# Antibody substitutions against a Blautia DUF2513 protein

The target is a DUF2513 domain-containing protein from Blautia.

Target sequence: MKRNWALINSIVKTIAESDKDIFGVNDFKSAENSEEEVKYTLKLMLDRGLVFDETTRYGVVQVGQLTWMGQNYYEDKGHQKMCERL

Starting antibody Fv, with heavy (H:) and light (L:) chains each numbered sequentially: VH: QVQLQESGPGLVKPSETLSLTCTVSGGSVSDLSYSWGWIRQPPGKGLEWIGSILGEEFAKYNPSLKSRVTISVDTSKNQFSLKMNSMTAADTAVYYCARGPGGGGGRPSPKGAGSFQYWGQGTLVTVSS VL: QSALTQPPSVSGAPGQRVAISCTGSSASSGSRKYFHWYQQLPRTAPKLLIYGNDERPSGVPDRFSGSQSGTSASLVITGLQPEDEADYFCQSQDIKRFIVVFGTGTKVTVL

Predicted starting complex, target first:
């Protein structure tokens, strides 16, 4: 599976603009983005440190708010430059 | 294992600019797993966060100081620096550099966010005419 | 200049229990608040004592403990020892804005 930048940006925007503490796959799946693609994308964002890890002790993938790096990604005027560092 | 050491002038005249440097050994200032901060303490008083930097470009500052503070990184020397303009007697303090979690790198835990585990020994800066 | 409010001083005899409060404003909706605690011995840099409300770094004795409730945090020292005489600072970070705030500090005196 490969990076879906549109999905990454949508997730980052949703988290940045939300008051929720914790997000899961069901918060982002849609007709355009399957559960499997959302799960892959959330794991990629965790591995790159864009979001805090809130994965349950039973392994259910969950993410928290944006980390400082994630907030910089949301605010960055040059998204590709930030992604090359990731 | 990481060590931080502040360096710079101990005396600054009023209205002039303070420049301090923190030299890092046993780690890299460009490691996005960590953030690098400046904290000060006036003699006999409490701690005040000045600002922190993540990587070379991502700085956050204490809102009360933001208009006159810049933090920067020199990766070739493995250093980060504080510049503070328009110094007054109220800025007399011990200045510390410190390392905390950055949020970069794999699967960051929220519990340590904003903490500072490693500190320099501090340097006294006196503002006197 | 938002600071976290701490009592200026507390004291206890060796072996006793002391508690230090740390009070701030409510977290914004959707933010997590984690409080950290530092011990500062005379003429030394602060040392991280507790992070994430209740976690002890390696080397910190278990007689130091922390807790959080609402916008307040507490540091408890049991079995008070002469070497615990120091200044103690709480600290938090706004998770959305990444602004760090320290507490006003508490001097612990061992009688």
């Amino acid at each position: 599976m490969k990076r879906n930048w549109a999905l990454i940006n949508s997730i980052v925007k949703t988290i940045a603009e939300s008051d929720k503490d914790i997000f899961g796959v069901n918060d982002f799946k849609s007709a355009e983005n399957s559960e499997e693609e959302v799960k892959y994308t959330l794991k990629l964002m965790l591995d790159r440190g864009l979001v805090f890890d809130e994965t349950t002790r039973y392994g259910v993938v969950q993410v928290g708010q944006l980390t400082w790096m994630g907030q910089n990604y949301y605010e960055d005027k040059g998204h590709q430059k930030m992604c090359e560092r990731l | 294992q990481v060590q931080l050491q502040e360096s710079g002038p101990g005396l600054v005249k009023p209205s002039e600019t303070l420049s301090l440097t923190c030299t890092v050994s046993g780690g890299s200032v460009s490691d996005l797993s960590y953030s690098w901060g400046w904290i000060r303490q006036p003699p006999g008083k409490g701690l005040e966060w000045i600002g922190s930097i993540l990587g070379e470009e991502f700085a956050k500052y204490n809102p009360s100081l933001k208009s006159r503070v810049t933090i920067s990184v020199d990766t070739s020397k493995n250093q980060f620096s504080l510049k503070m303009n328009s110094m007054t007697a109220a800025d007399t303090a011990v200045y510390y550099c410190a390392r905390g979690p950055g949020g970069g790198g794999g699967r960051p835990s929220p519990k340590g966010a904003g903490s500072f585990q490693y500190w320099g020994q501090g340097t006294l800066v006196t503002v006197s005419s | 200049q938002s600071a976290l409010t701490q009592p200026p001083s507390v004291s206890g005899a060796p072996g006793q229990r002391v508690a230090i409060s740390c009070t701030g404003s409510s977290a914004s909706s959707g933010s997590r608040k984690y409080f950290h605690w530092y011990q500062q011995l005379p003429r030394t840099a602060p040392k991280l004592l507790i992070y994430g409300n209740d976690e002890r770094p390696s080397g910190v004795p278990d007689r130091f403990s922390g807790s959080q409730s609402g916008t307040s945090a507490s540091l408890v020292i049991t079995g008070l020892q002469p070497e615990d005489e120091a200044d103690y600072f709480c600290q938090s970070q706004d998770i959305k804005r990444f602004i760090v705030v320290f507490g006003t500090g508490t001097k612990v005196t061992v009688l």

All structures and binding changes here are computed predictions, and none has been confirmed by measurement.

## Round 1: H:P110R and L:F98V

Do H:P110R and L:F98V improve binding? No, the prediction is a regression. In the starting design, H:Pro110 in CDR-H3 rests on the target's Phe52, and L:Phe98 in CDR-L3 lies against its Thr67, Trp68 and Gln71. The variant cannot be placed reliably, so neither substitution can be singled out.

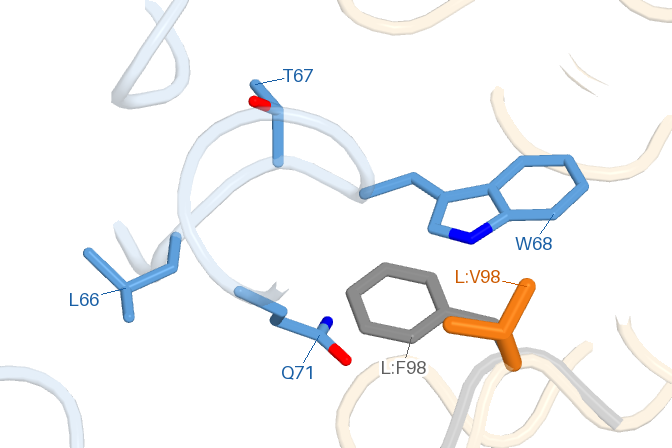
L:F98V near Thr67, Trp68 and Gln71, with the old side chain gray, the new one orange and target residues blue. Here and below, any dashes link polar atoms that lie close in one sampled model; only those that persist from model to model count as bonds in the text.

## Round 2: H:L32M and H:P108I

How would we characterise binding after H:L32M and H:P108I? It is predicted to improve. H:Met32 in CDR-H1 meets Met69, as leucine did. H:Ile108 in CDR-H3 keeps proline's contacts with Phe52 and Thr67 and its backbone hydrogen bond to Asp53, but leaves Gly49. Nearby, H:Arg107 loses its backbone bond to Leu46. The contacts do not explain the gain, but this becomes the running best.

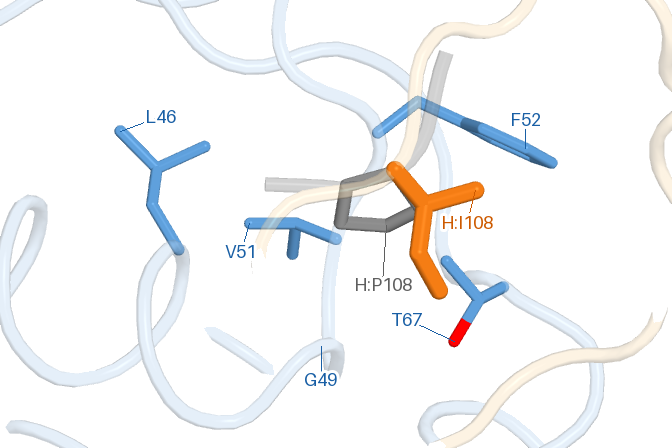
H:P108I beside Gly49, Phe52 and Thr67.

## Round 3: H:S52D, H:L54M and H:I108W

Tighter or looser after H:S52D, H:L54M and H:I108W? Looser, as modelled, so we discard them. H:Trp108 keeps isoleucine's partners. In CDR-H2, however, H:Asp52 and H:Met54 both lose contact with Trp68, though the methionine retains Met69. Uncovering that broad aromatic ring may be the cost.

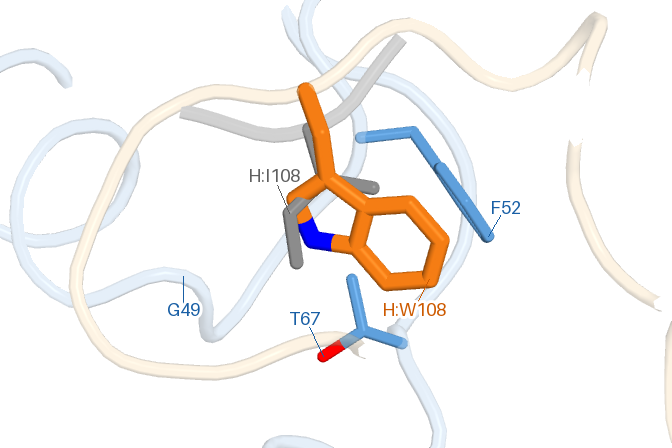
H:I108W beside Gly49, Phe52 and Thr67.

## Round 4: H:I108P and H:P110R

Do H:I108P and H:P110R leave binding intact? No, they are predicted to impair it severely. Both replace CDR-H3 residues lying against Phe52, but with no trustworthy model of the complex we cannot say what happens there. The running best stands.

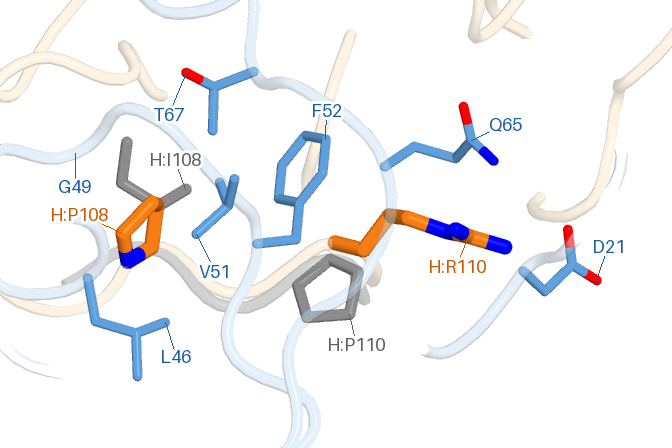
H:I108P and H:P110R around Phe52, Gln65 and Thr67.

## Round 5: H:S52G, H:I53N and H:L54T

Is binding impaired by H:S52G, H:I53N and H:L54T? No, predicted binding is about the same. H:Gly52 only grazes Trp68, as position H:53 does before and after, while H:Thr54 keeps Trp68 and loses Met69. New backbone bonds from H:Gly103 to Met69 and H:Gly105 to Arg48 may compensate. Nothing is carried forward.

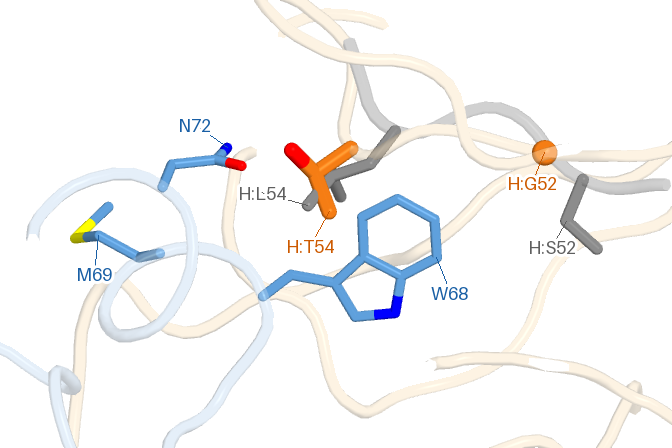
H:L54T and H:S52G near Trp68, Met69 and Asn72.

## Round 6: H:G103M, L:K96Y and L:F98Y

Would H:G103M, L:K96Y and L:F98Y make this binder worse or better? Far worse, by prediction, and we drop them. H:Gly103 in CDR-H3 skims Gly49 and Met69, while L:Lys96 in CDR-L3 hydrogen-bonds to Gln65 and the backbone of Ile15, Ala16 and Ser18. Tyrosine probably cannot replace lysine's flexible, charged donor, and it adds a hydroxyl at L:98, by Trp68. The variant's placement is too uncertain to assign blame.

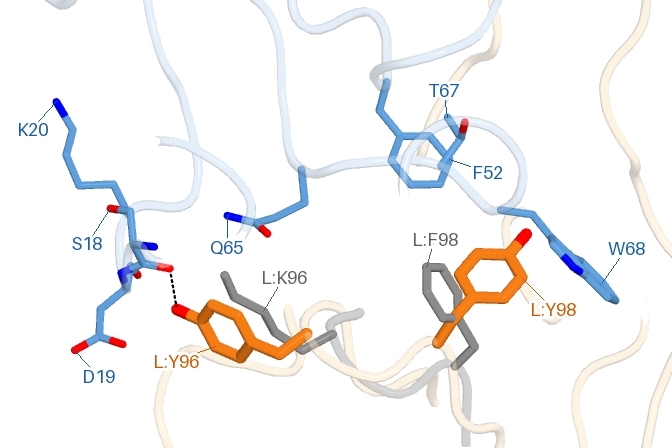
L:K96Y and L:F98Y near Ser18, Gln65, Thr67 and Trp68.

## Round 7: H:P110R

Does H:P110R alone represent an improvement? No, a computed regression, so it is set aside. Arginine touches Phe52 as proline did and gains no salt bridge. Losing proline's rigidity might matter in this version of the loop, but the contacts show no clear cause.

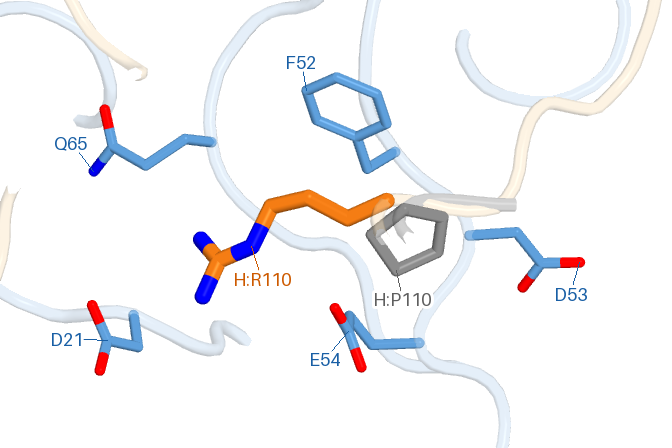
H:P110R near Phe52, Asp53 and Glu54.

## Round 8: H:S52R, H:A59D and L:Y34P

What becomes of binding with H:S52R, H:A59D and L:Y34P? It is predicted to be badly impaired, and the running best stays. H:Ser52 sits against Trp68, H:Ala59 brushes it, and L:Tyr34 in CDR-L1 brushes Glu54. No dependable pose emerges. Arginine may crowd Trp68, although the added aspartate or the backbone-restricting proline could also be responsible.

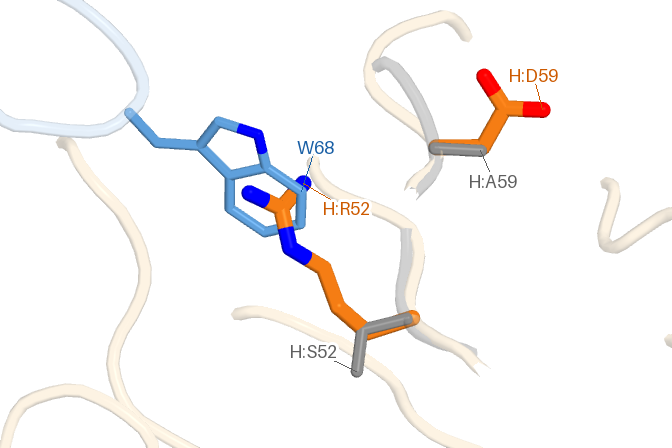
H:S52R and H:A59D beside Trp68, laid onto the earlier design's pose.

## Round 9: H:S52K and L:I95S

Tighter or looser with H:S52K and L:I95S? Much looser in the prediction, so neither is kept. Serine shortens L:Ile95, which meets Gln65 from CDR-L3, and the complex again cannot be modelled with confidence. Aspartate, arginine and lysine at H:52 have all appeared in poorer variants, whereas glycine has not. This suggests that the spot beside Trp68 prefers something small and uncharged, though no variant tests it alone.

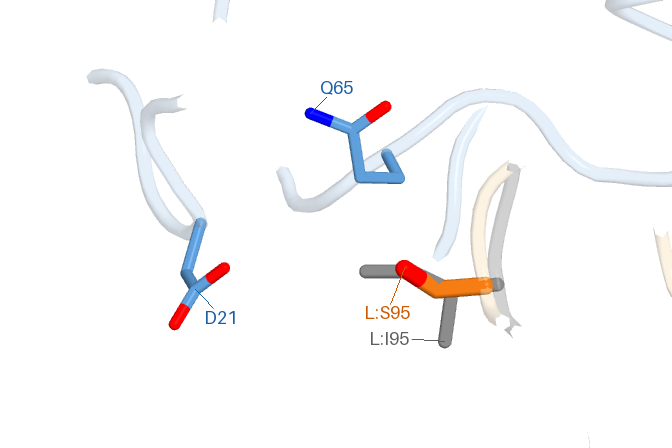
L:I95S near Asp21 and Gln65, laid onto the earlier design's pose.

## Round 10: L:Y34F and L:F98P

Do L:Y34F and L:F98P leave binding intact? Yes, predicted binding is essentially untouched, and the running best is unchanged. L:Phe34 has no lasting contact, L:Pro98 merely skims Trp68, and L:Lys96 loses much of its hydrogen bonding. In exchange, L:Arg32 forms a salt bridge with Glu54 and L:Ile95 reaches Phe52. An aromatic ring at L:98 thus appears dispensable.

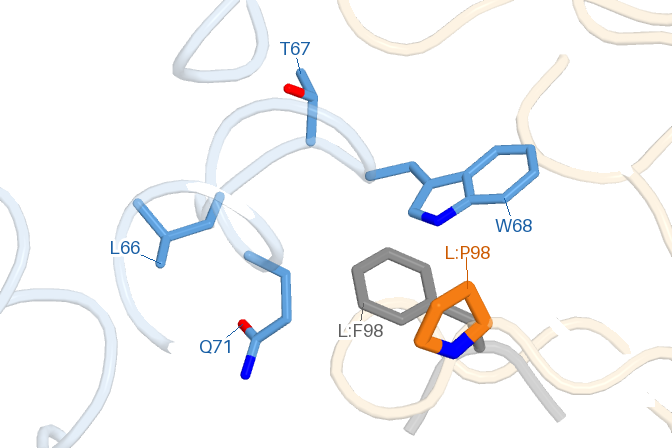
L:F98P near Thr67, Trp68 and Gln71.

## Round 11: H:I108P

Is binding impaired by H:I108P alone? Yes, the model says it is. Proline keeps isoleucine's contacts, regains Gly49 and restores the backbone bond from H:Arg107 to Leu46, so the contacts cannot explain the loss. We keep isoleucine, which this comparison suggests contributed to the gain in round 2.

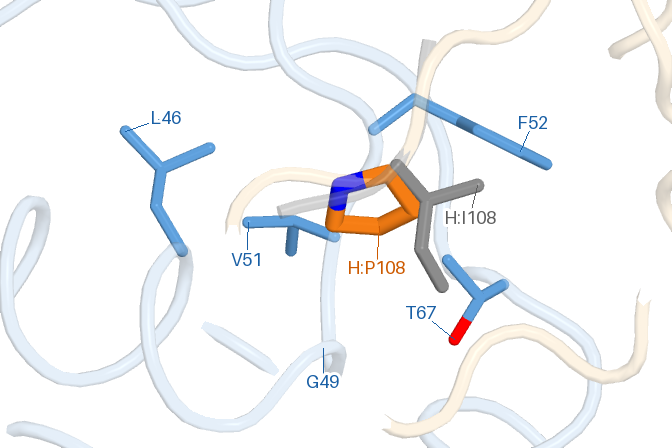
H:I108P near Leu46, Gly49, Phe52 and Thr67.

## Round 12: H:G106R

Would H:G106R make the binder worse or better? Better, by prediction, and it becomes the running best. Like glycine, this CDR-H3 arginine only brushes Leu46, Asp47 and Gly49, now adding Arg48. The clearer change is nearby: the backbone of H:Gly103 bonds to Thr67 and Met69, and that of H:Gly105 to Arg48. Replacing a glycine may steady this flexible loop, and a positive charge should suit the neighbourhood of Asp47.

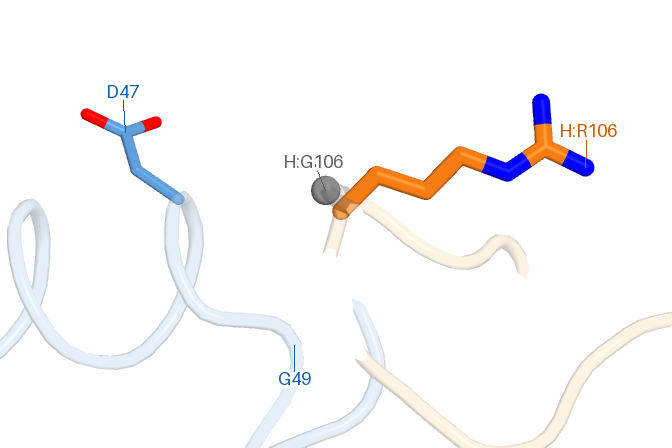
H:G106R beside Asp47 and Gly49.

## Round 13: H:G103Q, H:R107Y and L:F98V

Are H:G103Q, H:R107Y and L:F98V an improvement? Yes, a predicted improvement, and all are carried forward. H:Gln103 keeps glycine's backbone bonds, nestles against Phe52 and Trp68, and hydrogen-bonds to the Trp68 backbone. H:Tyr107 gives up arginine's salt bridges to Asp47 and Asp53, but still lies against Leu46 and Asp47 and gains a backbone bond to Leu46. L:Val98 retains only Trp68, and the backbone bond from H:Gly105 moves to Gly49. Glutamine's added contacts are a plausible cause, but the credit belongs to the set.

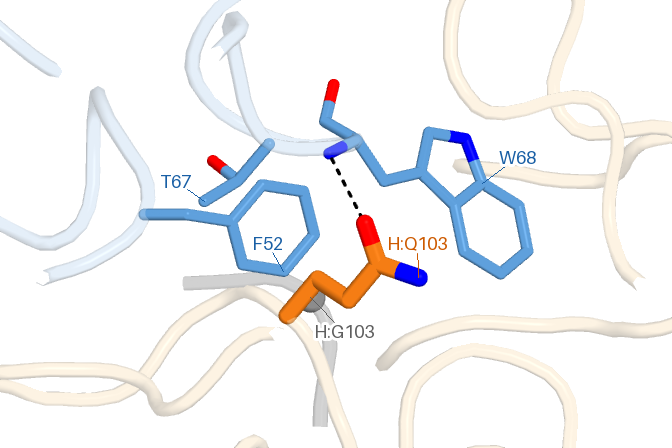
H:G103Q among Phe52, Thr67 and Trp68.

## Round 14: H:M32L, H:Q103G and H:P110R

How does binding fare with H:M32L, H:Q103G and H:P110R? It is predicted to fall sharply, so we reject them. H:Leu32 still meets Met69 and H:Arg110 still meets Phe52. H:Gly103, however, keeps only the backbone bond to Thr67, while H:Ile108 slips off Gly49 and Thr67. Losing the glutamine looks the likeliest cause.

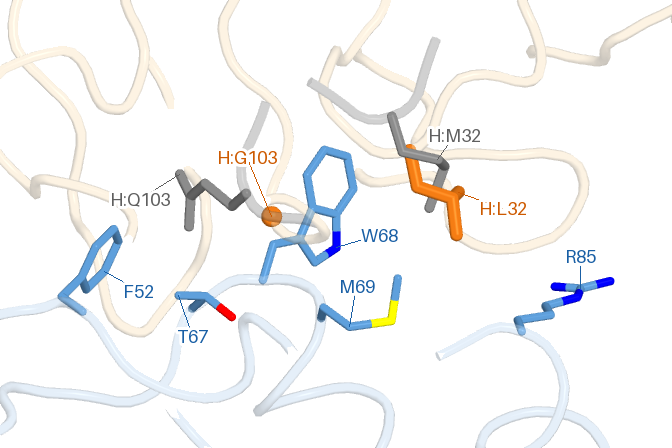
H:Q103G and H:M32L near Phe52, Thr67, Trp68 and Met69.

## Round 15: H:M32L, H:I108P and H:P110R

Tighter or looser after H:M32L, H:I108P and H:P110R? Tighter, as computed, giving a new running best. Each new residue keeps its predecessor's partners. Elsewhere, H:Leu54 gains Met69 and H:Tyr107 gains Asp53, while L:Lys96 loses its bonds to Gln65 and Gln71.

Yet H:I108P and H:P110R scored poorly earlier, both separately and together. The contacts do not settle why they now succeed, but the intervening changes to CDR-H3 may have altered what the loop accommodates.

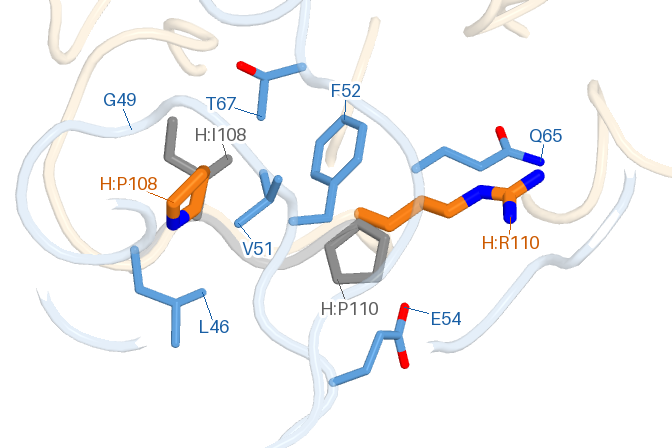
H:I108P and H:P110R near Gly49, Phe52, Glu54 and Thr67.

## Round 16: H:Y107F and L:I95M

Does binding survive H:Y107F and L:I95M? No, it is predicted to suffer greatly, and both are dropped. Phenylalanine removes the hydroxyl from H:Tyr107, which lies against Leu46, Asp47 and Asp53. Methionine replaces the branched L:Ile95, which meets Phe52 and Gln65. The acidic patch may prefer a polar group, as both arginine and tyrosine provide, but without a credible pose we cannot separate the two effects.

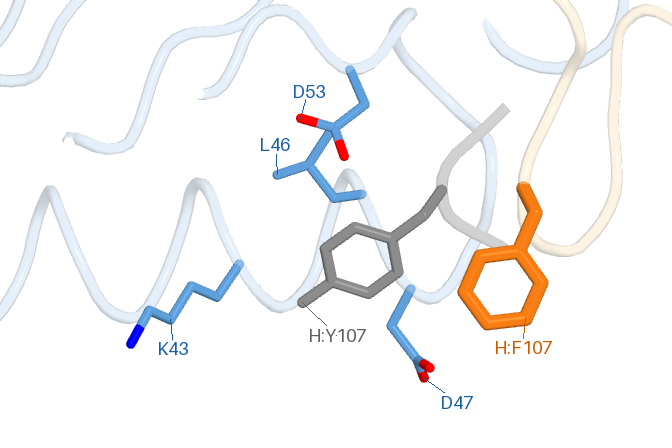
H:Y107F near Lys43, Leu46, Asp47 and Asp53.

## Round 17: H:Q103L

Is binding impaired by H:Q103L? Yes, severely, in the prediction, so glutamine stays. Leucine makes no stable contact where glutamine engaged Phe52, Thr67, Trp68 and Met69. H:Leu32, H:Leu54 and H:Phe58 also lose Met69. This lone substitution suggests that bulk is not enough: a side chain here seems to need glutamine's shape and an amide that can bond to the target's backbone.

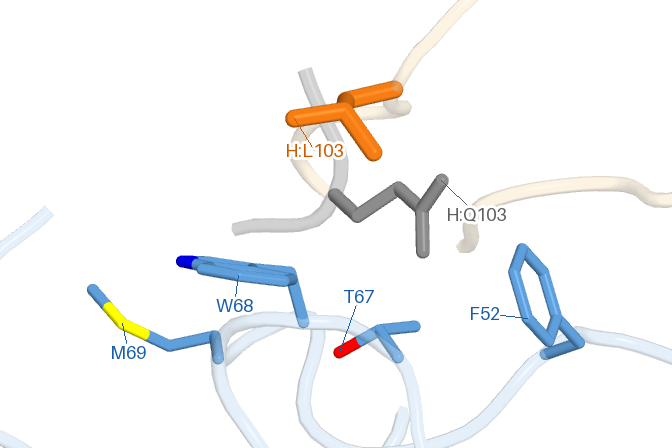
H:Q103L near Phe52, Thr67, Trp68 and Met69.

## What the predictions favor

The best design overall comes from round 15 and is predicted to bind far better than the start, with a confidently modelled interface. It carries H:G103Q, H:G106R, H:R107Y, H:P110R and L:F98V.

Final sequence: VH: QVQLQESGPGLVKPSETLSLTCTVSGGSVSDLSYSWGWIRQPPGKGLEWIGSILGEEFAKYNPSLKSRVTISVDTSKNQFSLKMNSMTAADTAVYYCARGPGQGGRYPSRKGAGSFQYWGQGTLVTVSS VL: QSALTQPPSVSGAPGQRVAISCTGSSASSGSRKYFHWYQQLPRTAPKLLIYGNDERPSGVPDRFSGSQSGTSASLVITGLQPEDEADYFCQSQDIKRVIVVFGTGTKVTVL

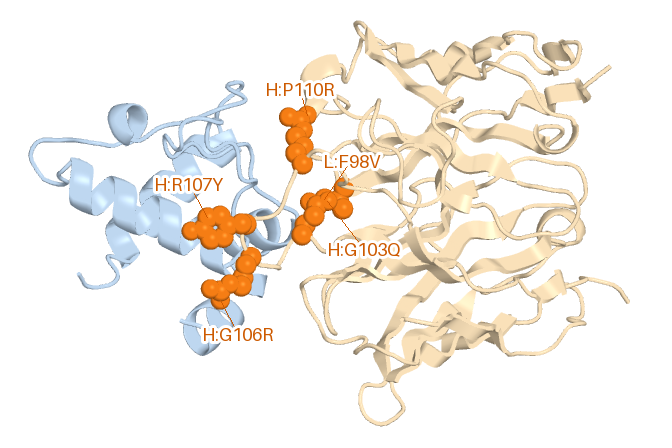
The final complex, with the target pale blue, the binder pale orange and side chains that differ from the start as orange spheres.

So what does this target want? The predictions favor a CDR-H3 that hydrogen-bonds to its backbone at Leu46, Gly49, Asp53, Trp68 and Met69. Glutamine at H:103 has the strongest support. Beside Asp47, they favor arginine at H:106, which ends up in a salt bridge, and tyrosine at H:107. Against Phe52, H:108 takes proline or isoleucine and H:110 proline or arginine, depending on the rest of the loop.

Around Trp68 and Met69, they favor nonpolar cover from H:Leu32, H:Leu54 and H:Phe58, a small neutral residue at H:52, and isoleucine at L:95 nearby. Valine suffices at L:98. They disfavor leucine at H:103 or a return to glycine there and, less certainly, charge at H:52 and phenylalanine at H:107.